Interviewer: The target is the PNPLA domain of mouse patatin-like phospholipase domain-containing protein 6.

Target sequence: LVLGGGGARGCSHIGVLKALEEAGVPVDLVGGTSIGSFIGALYAEERSASRTKQRAREWAKSMTSVLEPVLDLTYPVTSMFTGSAFNRSIHRVFQDKQIEDLWLPYFNVTTDITASAMRVHKDGSLWRYVRASMTLSGYLPPLCDPKDGHLLMDGGYINNLPADIAR

Starting minibinder: ESPLEQFRKFMTRLIAEVGDERAYRRFERLFKRLVRLEAEFAEKFRKGGDPKELARIQDQIFETQEQILDLFLKVDKKKRRQERRRHHHQ

Predicted structure:
């Protein structure tokens, strides 16, 4: 199962997970880009579409609450605080879990802007690579990968639907 | 004017409106640290520094930014309380 990026696609992804569960289709591997990497990681932890939906909803509510006093501010202040809140929220959701320790095998995709290439993350810090996969220009700096120092951004620049990687 | 200087002016003005000297001193320490860490990261990245050290510096930048966010939220909450008290008195 591969979940793509896109601003409002989070609800769609949860719907897909529910439909697969209702049809009795086993999910043996989860992959994703951007918002799909976030939903996919939650599902790899929970193995339940309804639990995934609940945690995603709680995360969105938490973000809205923190951002409320920030919304009336102007650039660059809004960008800095929005980025900080986002970074912290992703870390709080996944803590210090490693990708290779998830219940379901998981991967996500980022754009390596140093190499102008796609990068697939099958191991390492879950929160870092989810955050990197969701990094949009103007709100967060690219993540420096500890493996080689390359700068990582949202995977949607190169591969919005990494189905070929799942094979 | 640089984005960091615009940010500094915003925070110092907000803290001055609340009249919180302790918050001002903490912001100054955090802002100094942020500027130093960003300069260090940029220099070492340009020179092709050790990837793990670069990532560690970036983690310290993220931690500093989180601390500044927490300070903003605390000061903003205090400002809102002060405005409510003035409103009730009038």

Designer: Every structure and every verdict on binding here is computed, not measured.

Interviewer: Take D59Q with D76S. Binder D59 forms a salt bridge with target R128, while D76 grazes target P69. With only these swaps, would binding stay the same?

Designer: No, it is predicted to drop sharply, so the starting design remains the baseline. No reliable bound arrangement emerges. Neutral glutamine cannot keep the charge pairing with R128, a plausible cause, though D76S may contribute.

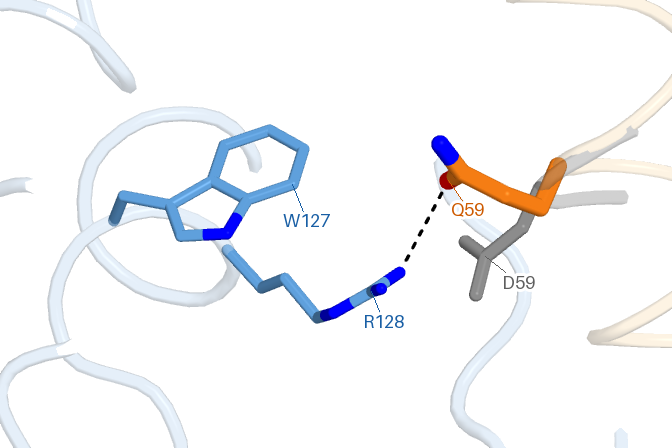
D59Q beside target W127 and R128, with the old side chain gray, the new one orange and target residues blue. Here and below, any dashes link polar atoms that lie close in one sampled model; the text counts only contacts that most of the models share.

Interviewer: Next come Q58M and F72I. Binder Q58 hydrogen-bonds to the backbone of target P142 and C144, and F72 rests against target L73 and F81. Does this variant retain, exceed or fall short of baseline binding?

Designer: It falls far short in the prediction, with no dependable placement. Methionine lacks glutamine's hydrogen-bonding amide, and isoleucine offers less surface than phenylalanine. Either loss could matter.

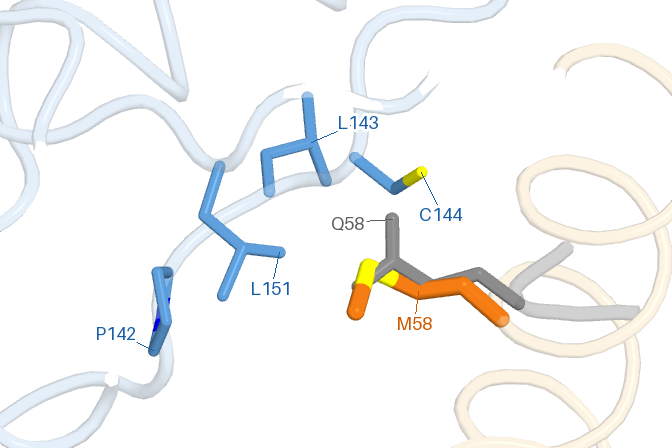
Q58M beside target P142, L143, C144 and L151.

Interviewer: Binder L69 sits against target F81, S84 and A85, and its neighbor D70 pairs with target R88. Do L69V and D70W strengthen binding?

Designer: No, predicted binding gets much weaker, and the binder's position becomes uncertain. Valine shortens a hydrophobic contact while tryptophan replaces a salt bridge with bulk, so helix 3 may lose two adjacent holds.

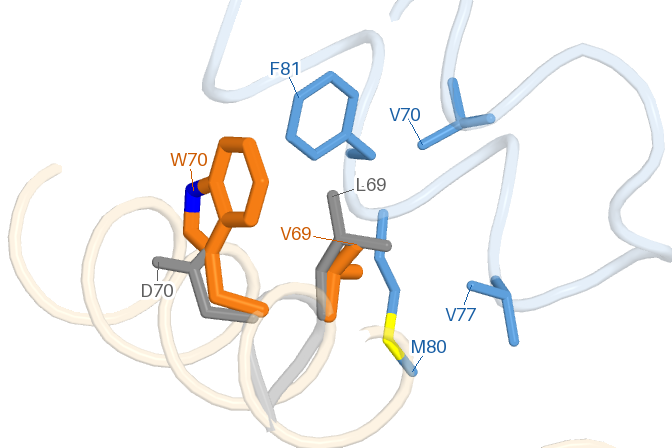
L69V and D70W, with the old binder laid onto the new pose, and target V70, V77, M80 and F81.

Interviewer: Binder A55 touches target P146, and E66 lies against target R88. Will A55E with E66W let the binder engage more strongly?

Designer: No, far less strongly, by prediction. There is no trustworthy complex to inspect, but a charge beside the proline or a bulky ring beside the arginine might fit poorly.

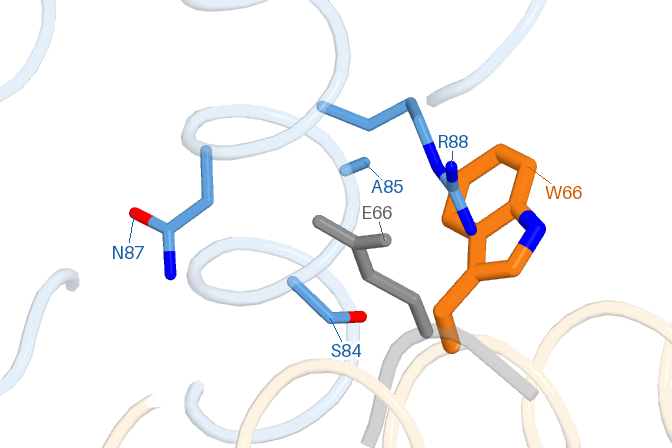
E66W beside target S84, A85, N87 and R88.

Interviewer: Now A55G with L73K. Binder A55 meets target P146, and the binder's own L73 skims target V66, P69 and R88. Is this variant predicted to bind less well than the baseline?

Designer: Yes, it is predicted to bind much less well, without a convincing pose. Glycine removes a methyl contact and can loosen a helix, while lysine may repel target R88.

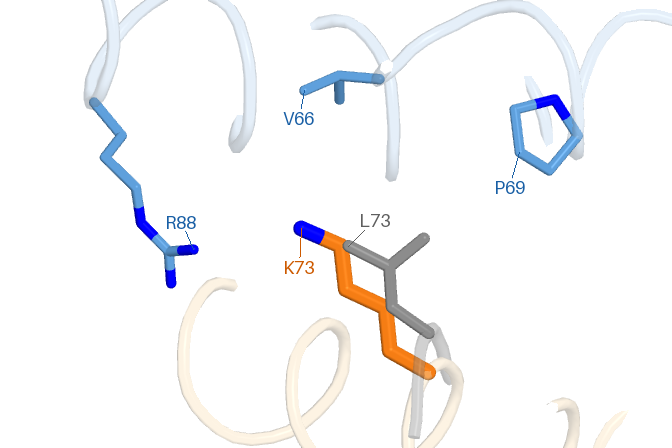
Binder L73K beside target V66, P69 and R88.

Interviewer: A55V changes that same neighbor of target P146, and D76K replaces the aspartate grazing target P69. Is this version a better binder than the baseline?

Designer: No, it is predicted to be poorer. Binder V55 reaches target C144 as well as P146, K76 leans on target P69, and E66 gains a salt bridge to target R88. However, binder Q6, F10 and F41 lose their respective contacts with target P76, V77 and C144. Those losses may outweigh the gains, but neither swap is isolated.

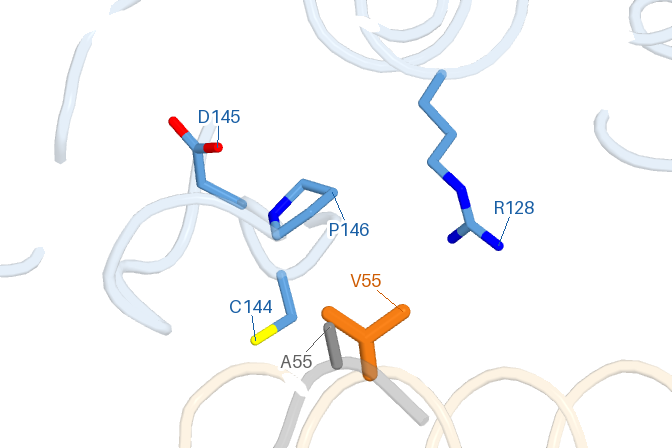
A55V beside target R128, C144, D145 and P146.

Interviewer: Binder L4 only brushes target M80, as binder L73 does target V66, P69 and R88. If L4W and L73D were the only differences, would binding hold steady?

Designer: No, it is expected to decrease greatly, with no credible docking. Such light contacts explain little. Both variants with a charge at binder position 73 fare badly, hinting that leucine matters there, but each carries another swap.

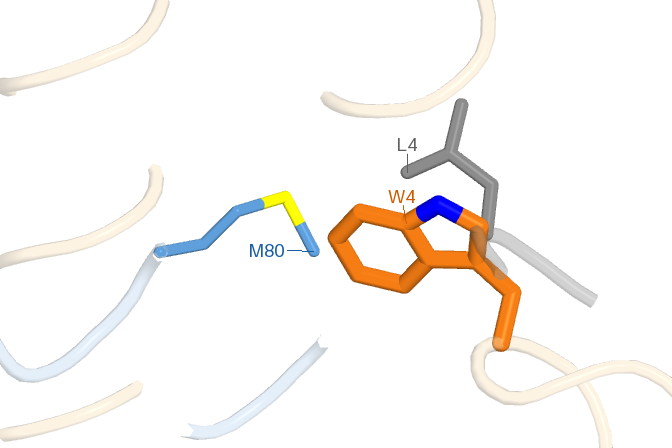
L4W beside target M80.

Interviewer: Consider F45H with A55V. Binder F45, on helix 2, lies against target L151, and A55 against target P146. Does this match, exceed or trail the baseline?

Designer: It exceeds it in predicted binding and becomes the baseline. Binder H45 keeps the L151 contact and hydrogen-bonds to the backbone of target G149. V55 again spans target C144 and P146, and binder F72 gains target V70. Histidine seems suited to a loop offering both a hydrophobic side chain and accessible backbone. A55V now appears in a loss and a gain, so the accompanying swap matters.

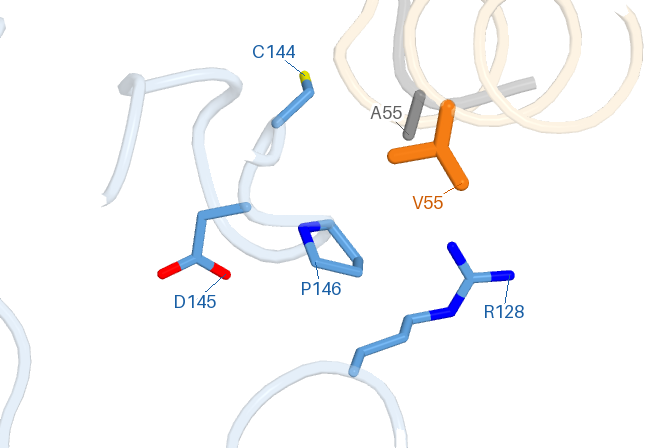
A55V with target R128, C144, D145 and P146.

Interviewer: Binder L54 contacts target C144, while L34 and I61 have no lasting target contact. Do L34K, L54I and I61A strengthen binding?

Designer: Yes, modelled binding strengthens, and all three carry forward. I54 now only grazes C144, but binder F62 gains target P141, Q65 meets target S84 as L69 leaves it, and E66 hydrogen-bonds to target N87. The benefit may be indirect, through helix 3 settling differently.

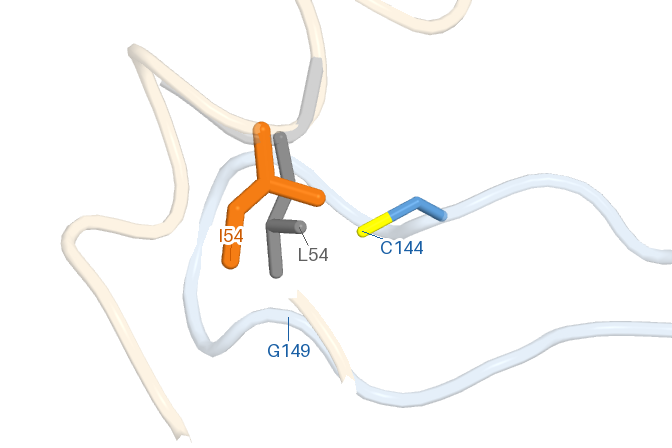
L54I beside target C144 and G149.

Interviewer: Binder Q6, on helix 1, touches target P76. P51, at the start of helix 3, touches target D148 and G149. Will Q6L and P51N make it engage more strongly?

Designer: Yes, slightly more strongly in the prediction, making this the baseline. L6 stays on P76, and N51 contacts target P146 and D148. Binder F62 trades target N87 for R131. Leucine may suit the nonpolar proline ring better, though either swap could supply the small gain.

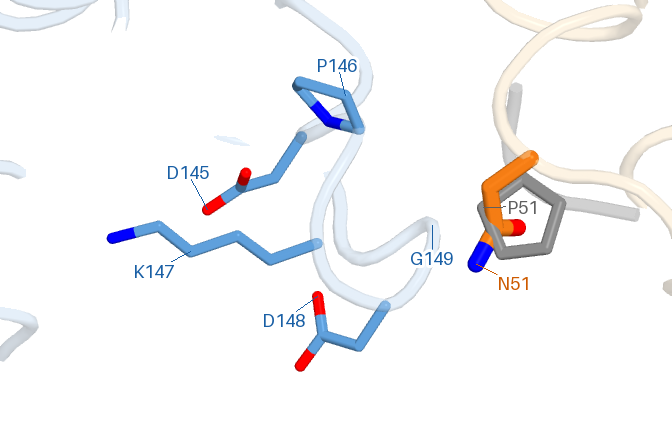
P51N beside target residues D145 through G149.

Interviewer: Next are N51M and Q65I. Binder N51 lies against target P146 and D148, and Q65 against target S84. Is its predicted binding weaker than the baseline's?

Designer: No, comparable binding is expected, so the baseline stays. M51 shifts to target G149, and I65 scarcely reaches target M80 and S84. Elsewhere, binder F62 regains target N87 but loses L143, among other exchanges that may cancel out.

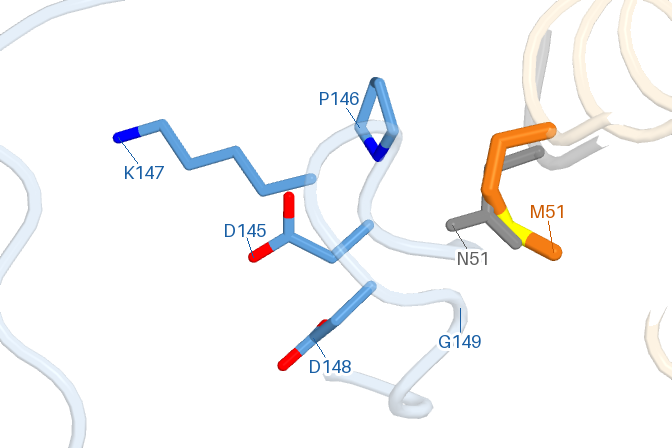
N51M beside target residues D145 through G149.

Interviewer: K34L and A61I restore two original residues, alongside F62M. Binder K34 skims target M80, A61 has no steady partner, and F62 sits against target R131, P141 and L143. Is this a better binder?

Designer: No, it is computed to be poorer. M62 touches target N87, W127 and L143, giving up R131 and P141. Despite some new polar contacts, binder M11 and I68 both lose target F81. Losing the aromatic ring may hurt, but so may the reversions.

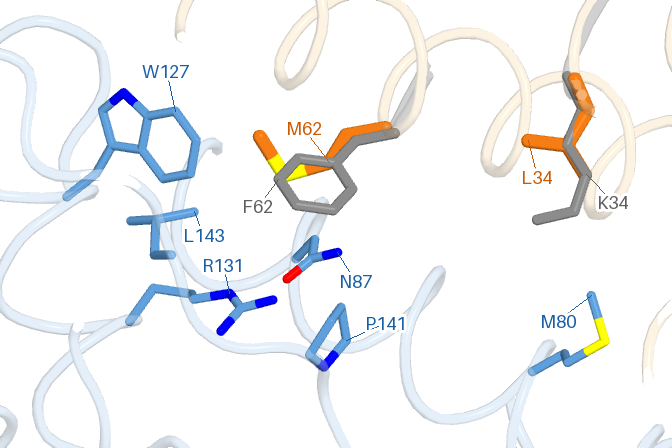
F62M and K34L with target M80, N87, W127, R131, P141 and L143.

Interviewer: Binder F7 covers target V77, M80 and F81, while K32 makes no persistent contact. With just F7L and K32A, would binding remain the same?

Designer: No, it is predicted to increase slightly, and both swaps join the baseline. L7 keeps M80 and F81 but loses V77, and binder M11 also leaves F81. The contacts don't explain the gain.

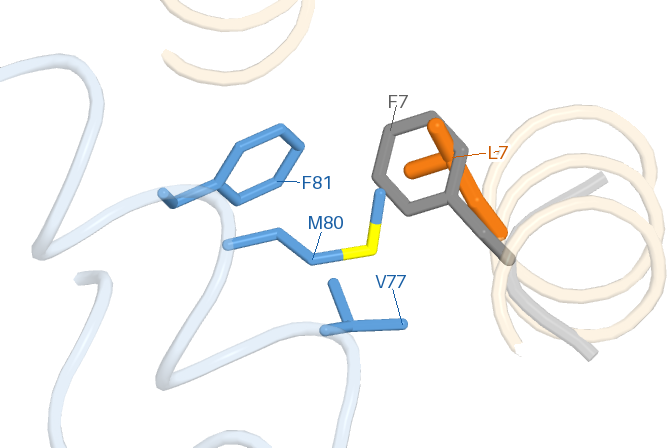
F7L beside target V77, M80 and F81.

Interviewer: Binder Q65 now hydrogen-bonds to target S84, and I68 rests on target F81. Does Q65N with I68F retain, surpass or fall short of baseline binding?

Designer: It is predicted to fall short. N65 has a backbone hydrogen bond with S84, and binder N65, F68 and K34 all gather on target M80. Binder positions 7 and 68 both lose F81, suggesting that extra contact with M80 is a poor substitute.

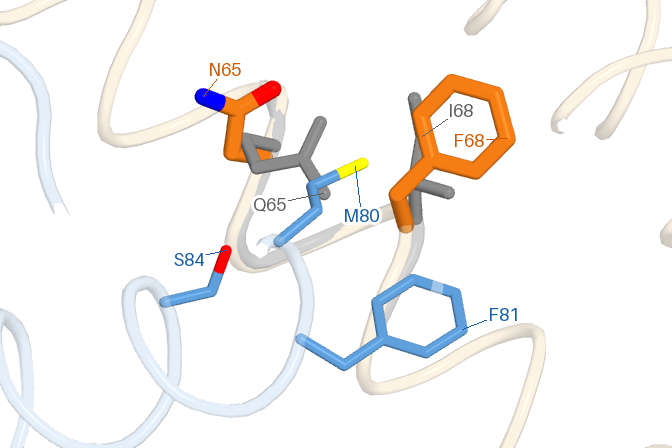
Q65N and I68F beside target M80, F81 and S84.

Interviewer: Binder K34 brushes target M80, V55 contacts target C144 and P146, and Q58 bonds to the backbone of target P142 and C144. Do K34F, V55I and Q58L strengthen binding?

Designer: No, predicted binding gets far weaker, and no reliable complex forms. Leucine, like methionine earlier, cannot make glutamine's side-chain hydrogen bonds. That points to position 58, although neither variant changes it alone.

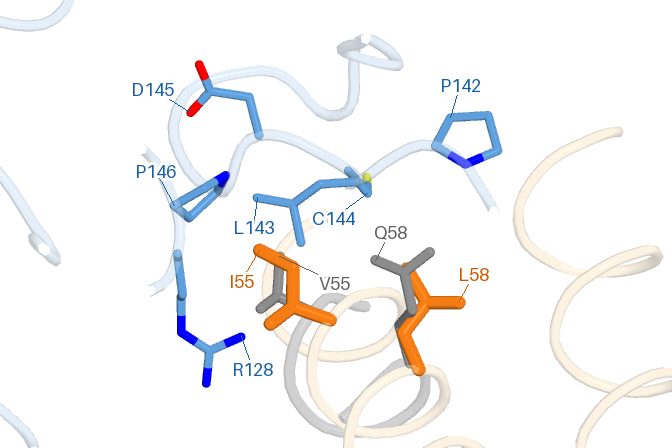
V55I and Q58L beside target R128 and P142 through P146.

Interviewer: Which design is best overall?

Designer: The one carrying Q6L, F7L, K32A, L34K, F45H, P51N, L54I, A55V and I61A. Its predicted binding is far better than the start's, with a confidently modelled interface.

Final sequence: ESPLELLRKFMTRLIAEVGDERAYRRFERLFARKVRLEAEFAEKHRKGGDNKEIVRIQDQAFETQEQILDLFLKVDKKKRRQERRRHHHQ

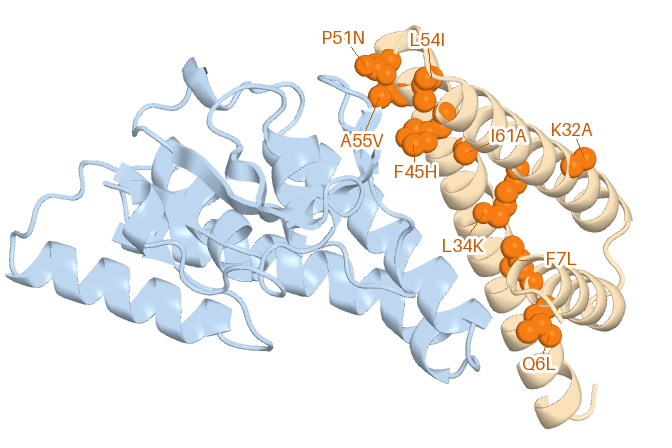
The final complex, with the target pale blue, the binder pale orange and side chains that differ from the start as orange spheres.

Interviewer: What does this target want from a binder?

Designer: The predictions favor polar anchors along binder helix 3: Q58's amide for the backbone of target P142 and C144, acidic D59 and D70 for target R128 and R88, and E66 for target N87. Around the target's 141–151 stretch, they favor aromatic F41 and F62, compact V55 and hydrogen-bonding H45 on the binder. Target F81 draws hydrophobic binder residues L7, I68, L69 and F72, while binder L6 and F10 cover target P76 and V77. Binder position 51 appears more tolerant.

The predictions disfavor variants that remove the polar anchors, pull side chains off target F81, put a charge at binder position 73, or place glycine or glutamate at 55. Because the swaps always come in groups, each of these preferences remains an inference.